A leucine on one helix of the target, large ribosomal subunit protein uL6 from Thermobifida fusca, lies at the center of the site, where several nonpolar side chains of a 66-residue minibinder converge. Every structure and every binding effect described here is a computational prediction, not a measurement.

Target sequence: MSRIGRQPISVPKGVEVTIDGKDVKVKGPKGELKHTVPPSITVTLEDGQVKVSRADDRPQTRSLHGLTRSLIANLIEGTSKGYTKTLEISGVGYRVQAKGRNLEFSLGYSHPIVVEPPEGITFRVEKPTLLHVEGIDKQKVGQVAADIRSLRKPDPYKAKGIRYQGERIRRKAGKAGK

Starting binder sequence: EELTTEEAYEILVEALDEFYEEYGDDDDDEDEFDEEEVDKFFEFLSEKGPDYREMFLELMRLIANQ

Folding the sequences together gives this model.
């Protein structure tokens, strides 16, 4: 029995969930998102709670069950509060600046790197070493943040590059870490 | 070419299975997917390429519309 997949998802005030067969639509103060549920998973709305059920106990169906529950919870949170993924840049001369809607990175390469936000994503540069990826779709925010981080992943020895805020850099301390 | 519903489902399930084989714990008593594991799964997809999260979600949509 999936503990997370069976837990009801509370629908906060200001968020409207509409379930039409396999189509789940969530409308909140920050926008509207949709998700389509796989055939082996059922979603219902009862008493202000969303419940996610599975057709069988096959391992793949159990995985889809938990996955679907989490994805729908993310729609609800995203349309109500939104998601922000914050990235930090470390390294001498490494920086980011806003170029209209886009970001322009200086990361030690022979040329700057420009990143355009896909639909639904907004970039906010707080300082040349700190930027935010914002949107209501957690998965899109996560993907864009991951793509940006991959432009220059953290160096385990010098911790230079782009990292998630609060991300711990595994240091190779040499002798002590064995 | 266009994917059939069965092909899309197999690709989707195979991605989940691959994640579990590479990153799953030996803890057989735990829930198969909690919120942290879902986050890890999507990070796993992100590391495969820039469009992998969206492709996975689109596969889910394709399956449901059949």
């Amino acid at each position: 029995m999936s503990r997370i997949g069976r837990q009801p998802i509370s629908v906060p005030k200001g968020v409207e969930v509409t379930i039409d067969g396999k189509d789940v639509k969530v409308k909140g103060p920050k926008g509207e998102l949709k998700h389509t549920v796989p055939p082996s998973i059922t979603v219902t709305l009862e008493d202000g709670q969303v419940k996610v059920s599975r057709a069988d106990d096959r391992p793949q169906t159990r995985s889809l069950h938990g996955l679907t529950r989490s994805l729908i919870a993310n729609l609800i949170e995203g349309t109500s509060k939104g998601y922000t993924k914050t990235l930090e840049i470390s390294g001498v001369g490494y920086r980011v600046q806003a170029k209209g809607r886009n970001l322009e990175f200086s990361l030690g390469y022979s040329h700057p790197i420009v990143v355009e936000p896909p639909e639904g994503i907004t970039f906010r540069v707080e300082k040349p070493t700190l930027l935010h990826v914002e949107g209501i779709d957690k998965q899109k925010v996560g993907q864009v943040a991951a793509d940006i981080r991959s432009l220059r992943k953290p160096d385990p020895y010098k911790a230079k590059g782009i990292r998630y805020q609060g991300e711990r850099i595994r240091r190779k301390a040499g002798k002590a870490g064995k | 070419e266009e994917l059939t519903t069965e092909e899309a489902y197999e690709i989707l399930v195979e991605a989940l299975d691959e994640f579990y084989e590479e990153y799953g714990d030996d803890d057989d008593d735990e829930d198969e997917f909690d919120e942290e594991e879902v986050d890890k799964f999507f990070e796993f997809l992100s590391e495969k390429g820039p469009d992998y999260r969206e492709m996975f979600l689109e596969l889910m949509r394709l399956i449901a519309n059949q």

That leucine is target Leu67, contacted by binder Phe33, Val38, Phe41, Phe42 and Phe56. The binder has three helices, with an acidic loop between the first and second. Each mutant is made from, and compared with, the baseline, meaning the best design so far.

The first mutant changes phenylalanine 33 to tryptophan and proline 50 to alanine. Both lie in loops: Phe33 rests on target Gly66 and Leu67, and the Pro50 backbone hydrogen-bonds to target Gln143. With these substitutions, the complex is predicted to be less stable. No reliable pose emerges; the larger ring may crowd the target helix, or losing proline may loosen its loop.

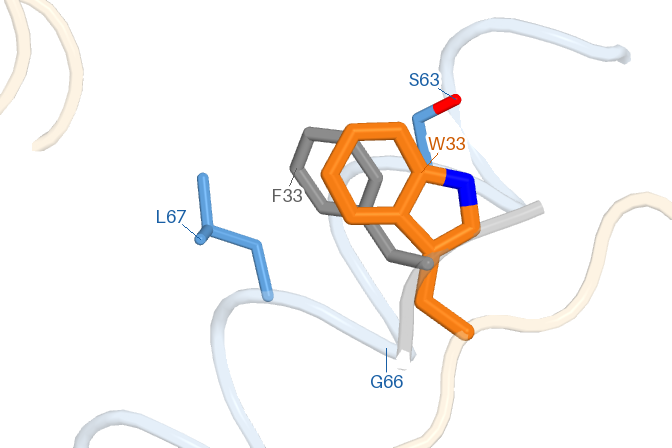
Phenylalanine 33 to tryptophan near target Gly66 and Leu67, with the old side chain gray, the new one orange and target residues blue. The close-ups each come from a single predicted structure, whose polar contacts are dashed; some don't hold up in repeat predictions, and the text doesn't count them.

Next come aspartate 34 to glutamate and isoleucine 63 to glutamine. Loop residue Asp34 grazes target Ile4, while Ile63, in helix 3, lies against target Pro39. Predicted binding is on par with the baseline, which is retained. Glu34 hydrogen-bonds to target Ser2 and Gln63 keeps the proline contact, suggesting tolerant positions at the rim.

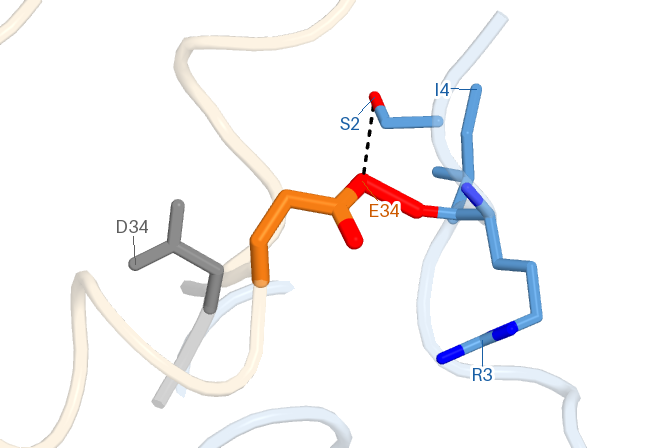
Aspartate 34 to glutamate beside target Ser2, Arg3 and Ile4.

Glutamate 35 to lysine is paired with leucine 57 to tyrosine. Glu35, in helix 2, brushes target Ser70, and Leu57, in helix 3, contacts target Leu71 and Gln139. The change decreases predicted affinity. The binder cannot be placed with confidence, but lysine may be repelled by this basic target, or tyrosine may be too bulky.

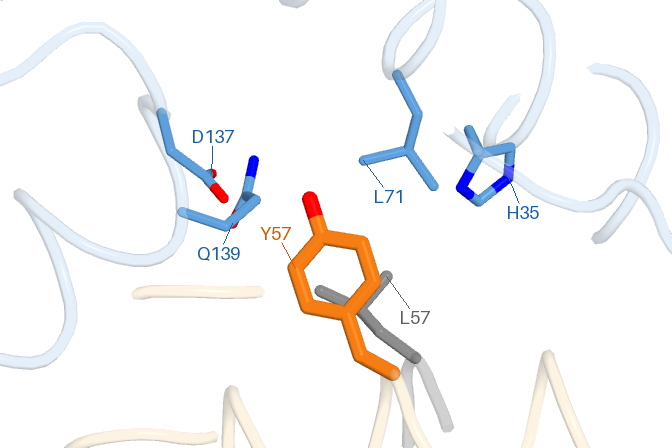
Leucine 57 to tyrosine near target Leu71 and Gln139.

Another mutant combines aspartate 29 to methionine, valine 38 to leucine and alanine 64 to histidine. Loop residue Asp29 has no steady partner, Val38 in helix 2 meets target Leu67 and Ser70, and Ala64 in helix 3 meets target Thr36. So edited, the binder is expected to bind less strongly. Its pose is uncertain; enlarging two side chains already against the target could cause crowding.

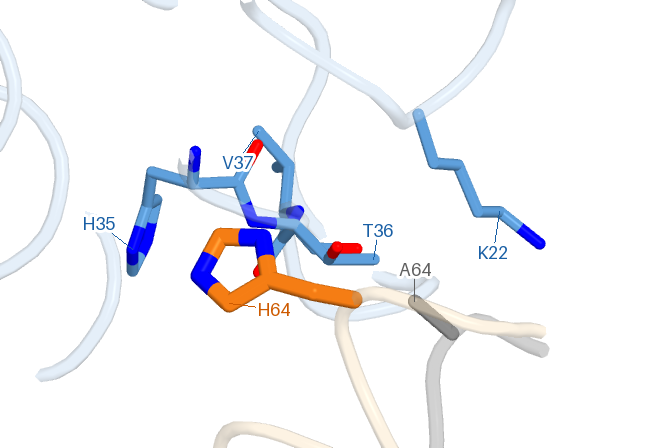
Alanine 64 to histidine near target Lys22 and Thr36, with the mutant superposed on the earlier pose.

Leucine 12 to lysine accompanies phenylalanine 33 to tyrosine. Leu12, in helix 1, touches target Leu64, and Phe33 covers target Gly66 and Leu67. The predicted outcome is a loss of affinity. No dependable pose results. Both substitutions bring polar groups to nonpolar contacts, which may be costly.

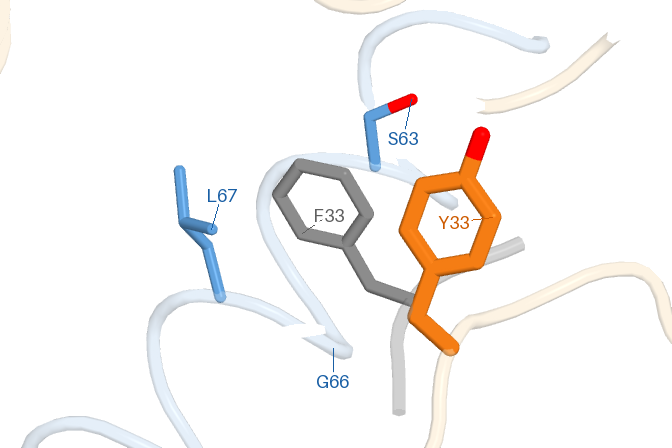
Phenylalanine 33 to tyrosine near target Ser63, Gly66 and Leu67.

Phenylalanine 33 to methionine is tested with serine 46 to aspartate, replacing the ring over target Gly66 and Leu67 and a helix 2 hydrogen bond to target Gln143. Assuming both substitutions, the modelled complex is more stable, and this mutant becomes the baseline. Met33 only skims the target, while Asp46 settles against target Ala146. Binder Glu32 gains contact with target Gly66, and binder Glu35 forms a salt bridge with target Arg69. A flexible side chain at 33 may let its neighbors approach, although Asp46 could equally be responsible.

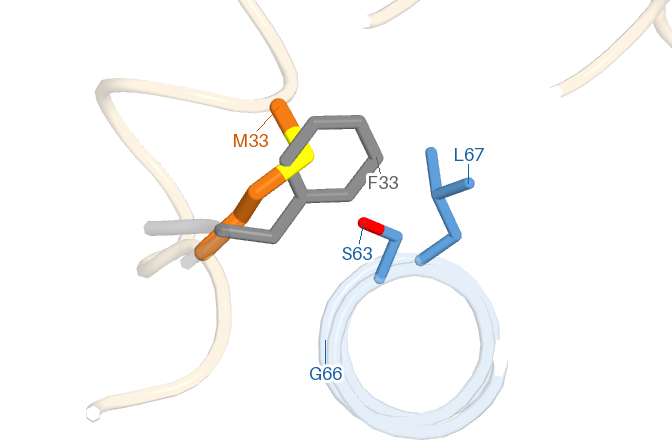
Phenylalanine 33 to methionine near target Ser63, Gly66 and Leu67.

Tyrosine 23 to glutamate is combined with alanine 64 to phenylalanine. Tyr23, in helix 1, leans on target Lys175; Ala64 touches target Thr36 and hydrogen-bonds through its backbone to target Lys22. Computed binding is far weaker than that of the baseline. No convincing pose is found. As with histidine, a ring at 64 may not fit, though losing Tyr23 could also matter.

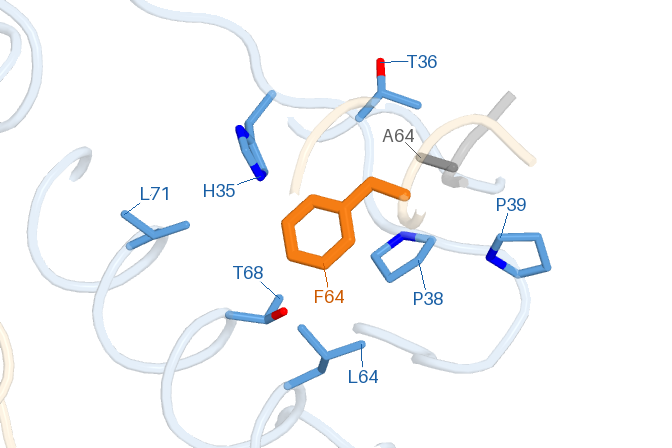
Alanine 64 to phenylalanine near target His35, Thr36 and Pro38.

The following mutant carries glutamate 22 to glutamine, aspartate 31 to threonine and isoleucine 63 to valine. Glu22, in helix 1, grazes target Ala173 and Lys175, loop residue Asp31 contacts target Ser2, and Ile63 lightly touches target Pro38 and Pro39. Together they lower predicted affinity. Gln22 has no steady partner, Thr31 just reaches target Arg62, and Val63 behaves like isoleucine. The salt bridge to target Arg69 and the hydrogen bond to target Lys22 disappear, suggesting a small shift of the binder.

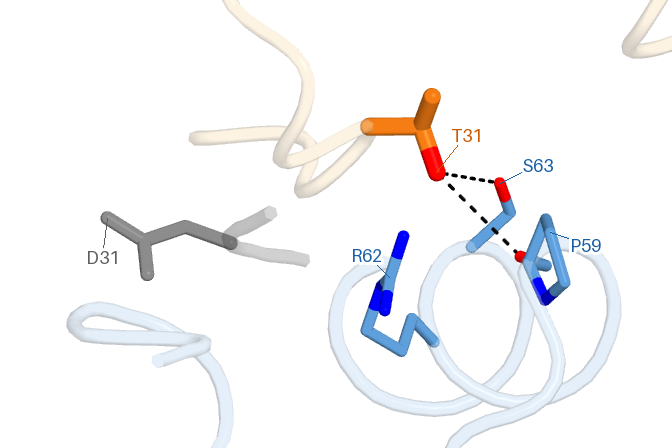
Aspartate 31 to threonine near target Pro59, Arg62 and Ser63, with the earlier binder superposed on the new pose.

Glutamate 32 to tyrosine comes with leucine 57 to phenylalanine. Loop residue Glu32 forms a salt bridge with target Arg54, hydrogen-bonds to the target Gly5 backbone and contacts target His65 and Gly66; Leu57 meets target Gln139. This binder is predicted to bind less strongly. Tyr32 still lies against target Gly5 and His65 but loses both polar interactions, and the bridge to target Arg69 also goes. Phe57 adds contact with target Leu71, which apparently does not make up for the missing carboxylate.

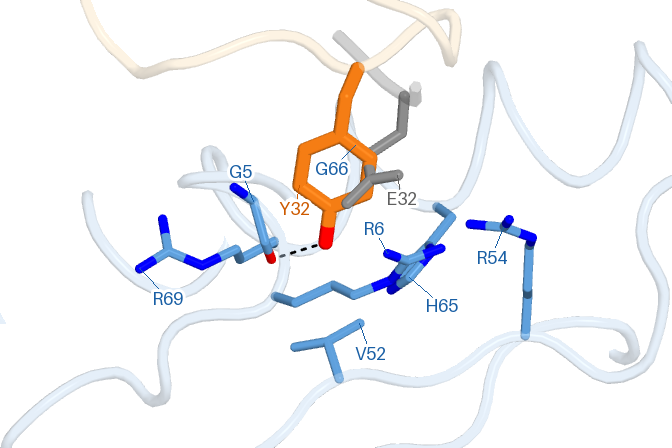
Glutamate 32 to tyrosine near target Gly5, Arg54 and His65.

Aspartate 25 to glycine, glutamate 35 to glutamine and phenylalanine 42 to histidine are introduced together. Loop residue Asp25 makes no steady contact, Glu35 engages target Arg69 and Ser70, and Phe42, in helix 2, sits against target Leu67 and Gln139. The prediction is a large loss of affinity. The pose is unresolved, and a polar ring replacing a central hydrophobic one is a plausible cause.

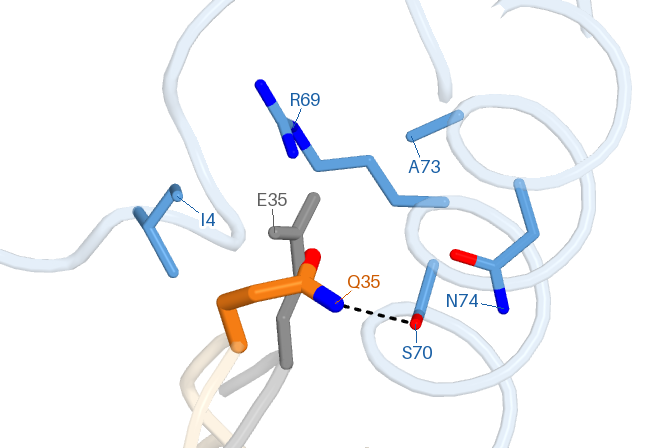
Glutamate 35 to glutamine near target Arg69, Ser70 and Asn74.

A further mutant changes aspartate 39 to glutamine, glutamate 47 to methionine and methionine 60 to glutamine. The two helix 2 acids pair with target Lys138 and Arg149, respectively, and Met60, in helix 3, contacts target Leu67 and Leu71. With all three, the complex is expected to be much less stable. No trustworthy pose remains. Both salt bridges are removed and an amide faces nonpolar surface, so the cost cannot be apportioned.

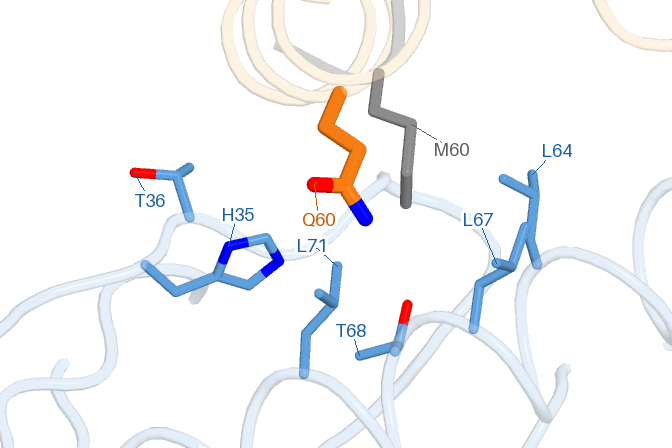
Methionine 60 to glutamine near target Leu64, Leu67 and Leu71, with the mutant superposed on the earlier pose.

Methionine 33 to phenylalanine, a reversion, joins valine 38 to aspartate and methionine 60 to leucine. Met33 skims target Arg62, Gly66 and Leu67, Val38 meets target Leu67 and Ser70, and Met60 meets target Leu67 and Leu71. Modelled binding is weaker than that of the baseline. Asp38 hydrogen-bonds to target Ser70 and Asn74 and pairs with target Lys138, but Leu60 makes only glancing contacts. Phe33 again covers target Gly66, which binder Glu32 leaves. Looser packing, or the cost of burying a charge, may outweigh the new bonds.

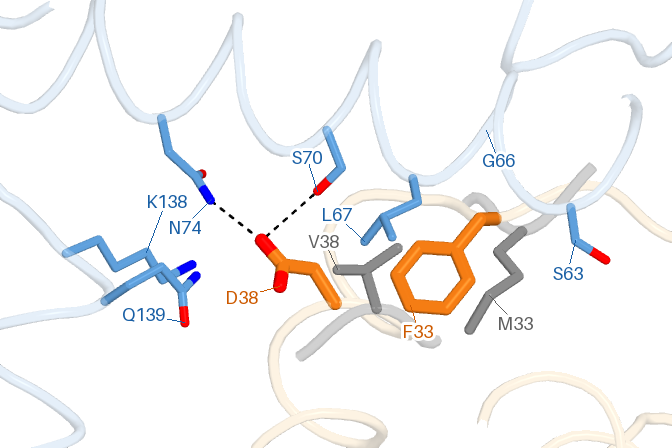
Valine 38 to aspartate and methionine 33 to phenylalanine near target Leu67, Ser70 and Lys138.

Glutamate 35 to glutamine returns, now with glutamate 54 to arginine. Glu35 engages target Arg69 and Ser70, while binder Glu54, in helix 3, grazes target Gln143. The pair increases predicted affinity and is carried forward. Gln35 trades its salt bridge for hydrogen bonds to target Ser70 and Asn74. Binder Arg54 contacts target Gln143 and pairs with target Asp147, and binder Pro50 gains contact with target Ala146 and Asp147. The charge reversal probably suits this acidic spot, and Gln35 now seems an unlikely cause of the earlier large loss.

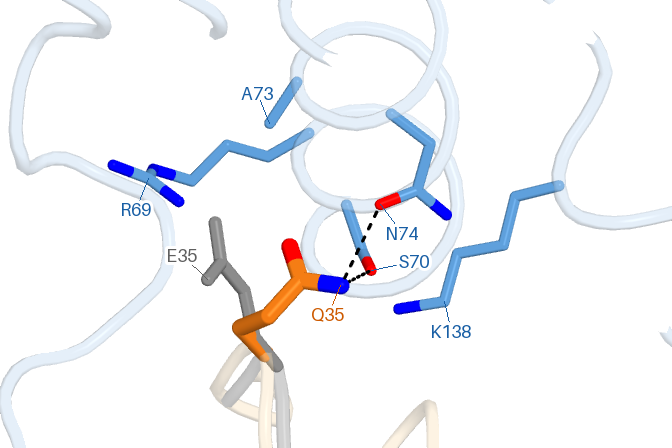
Glutamate 35 to glutamine near target Arg69, Ser70 and Asn74.

Glutamate 32 to serine is paired with phenylalanine 44 to methionine. Glu32 bonds to target Arg54 and the backbone of target Gly5 and Arg6, whereas Phe44, in helix 2, has no steady target contact. The edited binder is expected to bind less strongly. Ser32 touches only target Ile4, Met44 stays away from the target, and binder Gln35 loses target Ser70. As with tyrosine, removing the carboxylate is the likely reason.

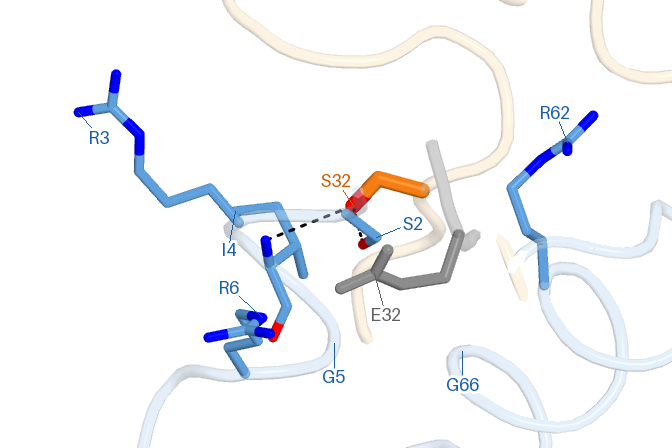
Glutamate 32 to serine near target Ile4, Gly5 and Arg6.

Valine 13 to asparagine, leucine 16 to phenylalanine and valine 38 to threonine form the next mutant. In helix 1, Val13 contacts target Gln60 and Leu16 brushes target Ser63 and Leu67; Val38 meets target Leu67 and Ser70. The predicted outcome is a gain of affinity, making this the baseline. Asn13 hydrogen-bonds to target Gln60, and Phe16 spreads across target Ser63, Leu64 and Leu67. Thr38 takes over from binder Gln35 in bonding to target Ser70. Unlike leucine or aspartate, threonine keeps the shape of valine, which may help, though the fuller packing of Phe16 could matter as much.

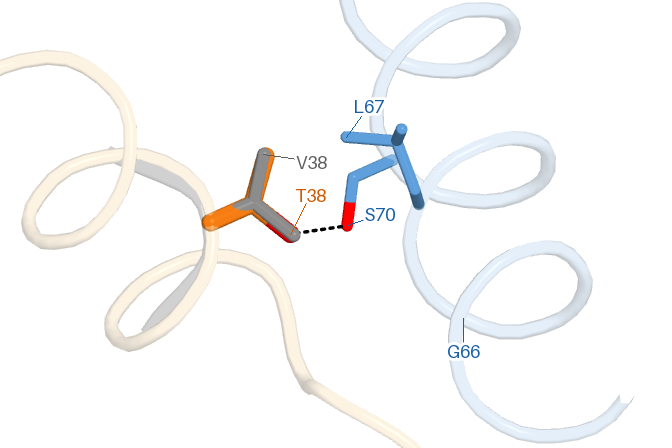
Valine 38 to threonine near target Gly66, Leu67 and Ser70.

Glutamate 30 to proline and aspartate 31 to glycine are combined with leucine 57 to methionine. In the loop, Glu30 grazes target Ser2 and Asp31 now has no steady partner; Leu57 contacts target Gln139. With these substitutions, the complex is predicted to be more stable, and they are kept. The Pro30 backbone hydrogen-bonds to target Arg62, the Gly31 backbone bonds to target Ser63, and binder Asp29 gains a salt bridge with target Arg62. Met57 retains the contact leucine made. Rigid proline followed by flexible glycine may favor a turn that presents the backbone to the target.

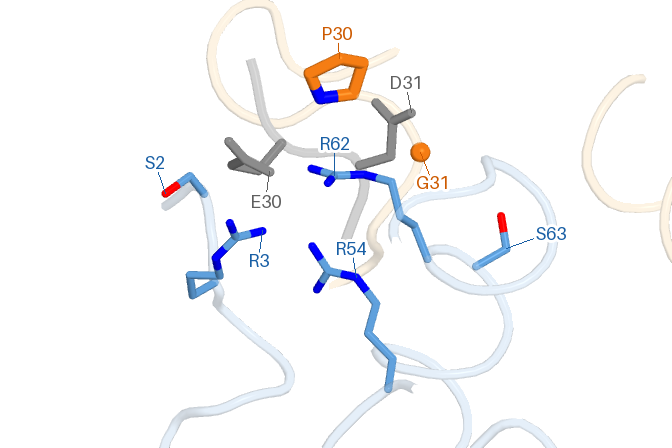
Glutamate 30 to proline and aspartate 31 to glycine near target Arg62 and Ser63.

This mutant is the best design overall, with a confidently modelled interface and predicted binding far stronger than at the start.

Final binder sequence: EELTTEEAYEILNEAFDEFYEEYGDDDDDPGEMDQEETDKFFEFLDEKGPDYRRMFMELMRLIANQ

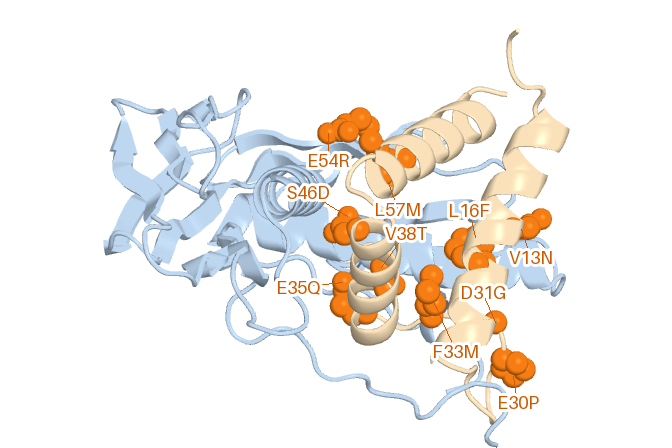
The final complex, with the target pale blue, the binder pale orange and side chains that differ from the start as orange spheres.

The predictions favor a nonpolar center, with binder Phe16, Phe42, Phe56 and Met60 gathered on target Leu67 and the neighboring Leu64 and Leu71. Around it, they favor matched charges: binder Asp29, Glu32, Asp39 and Glu47 against target Arg62, Arg54, Lys138 and Arg149, respectively, and binder Arg54 against target Asp147. Neutral polar side chains suit binder positions 35 and 38, facing target Asn74 and Ser70, while proline and glycine at 30 and 31 offer backbone bonds to target Arg62 and Ser63. Because substitutions were always made in groups, each preference is an inference. On that footing, the predictions disfavor removing the carboxylate at binder position 32, placing polar side chains at 42 or 60, and introducing aromatic rings at 33, 57 or 64.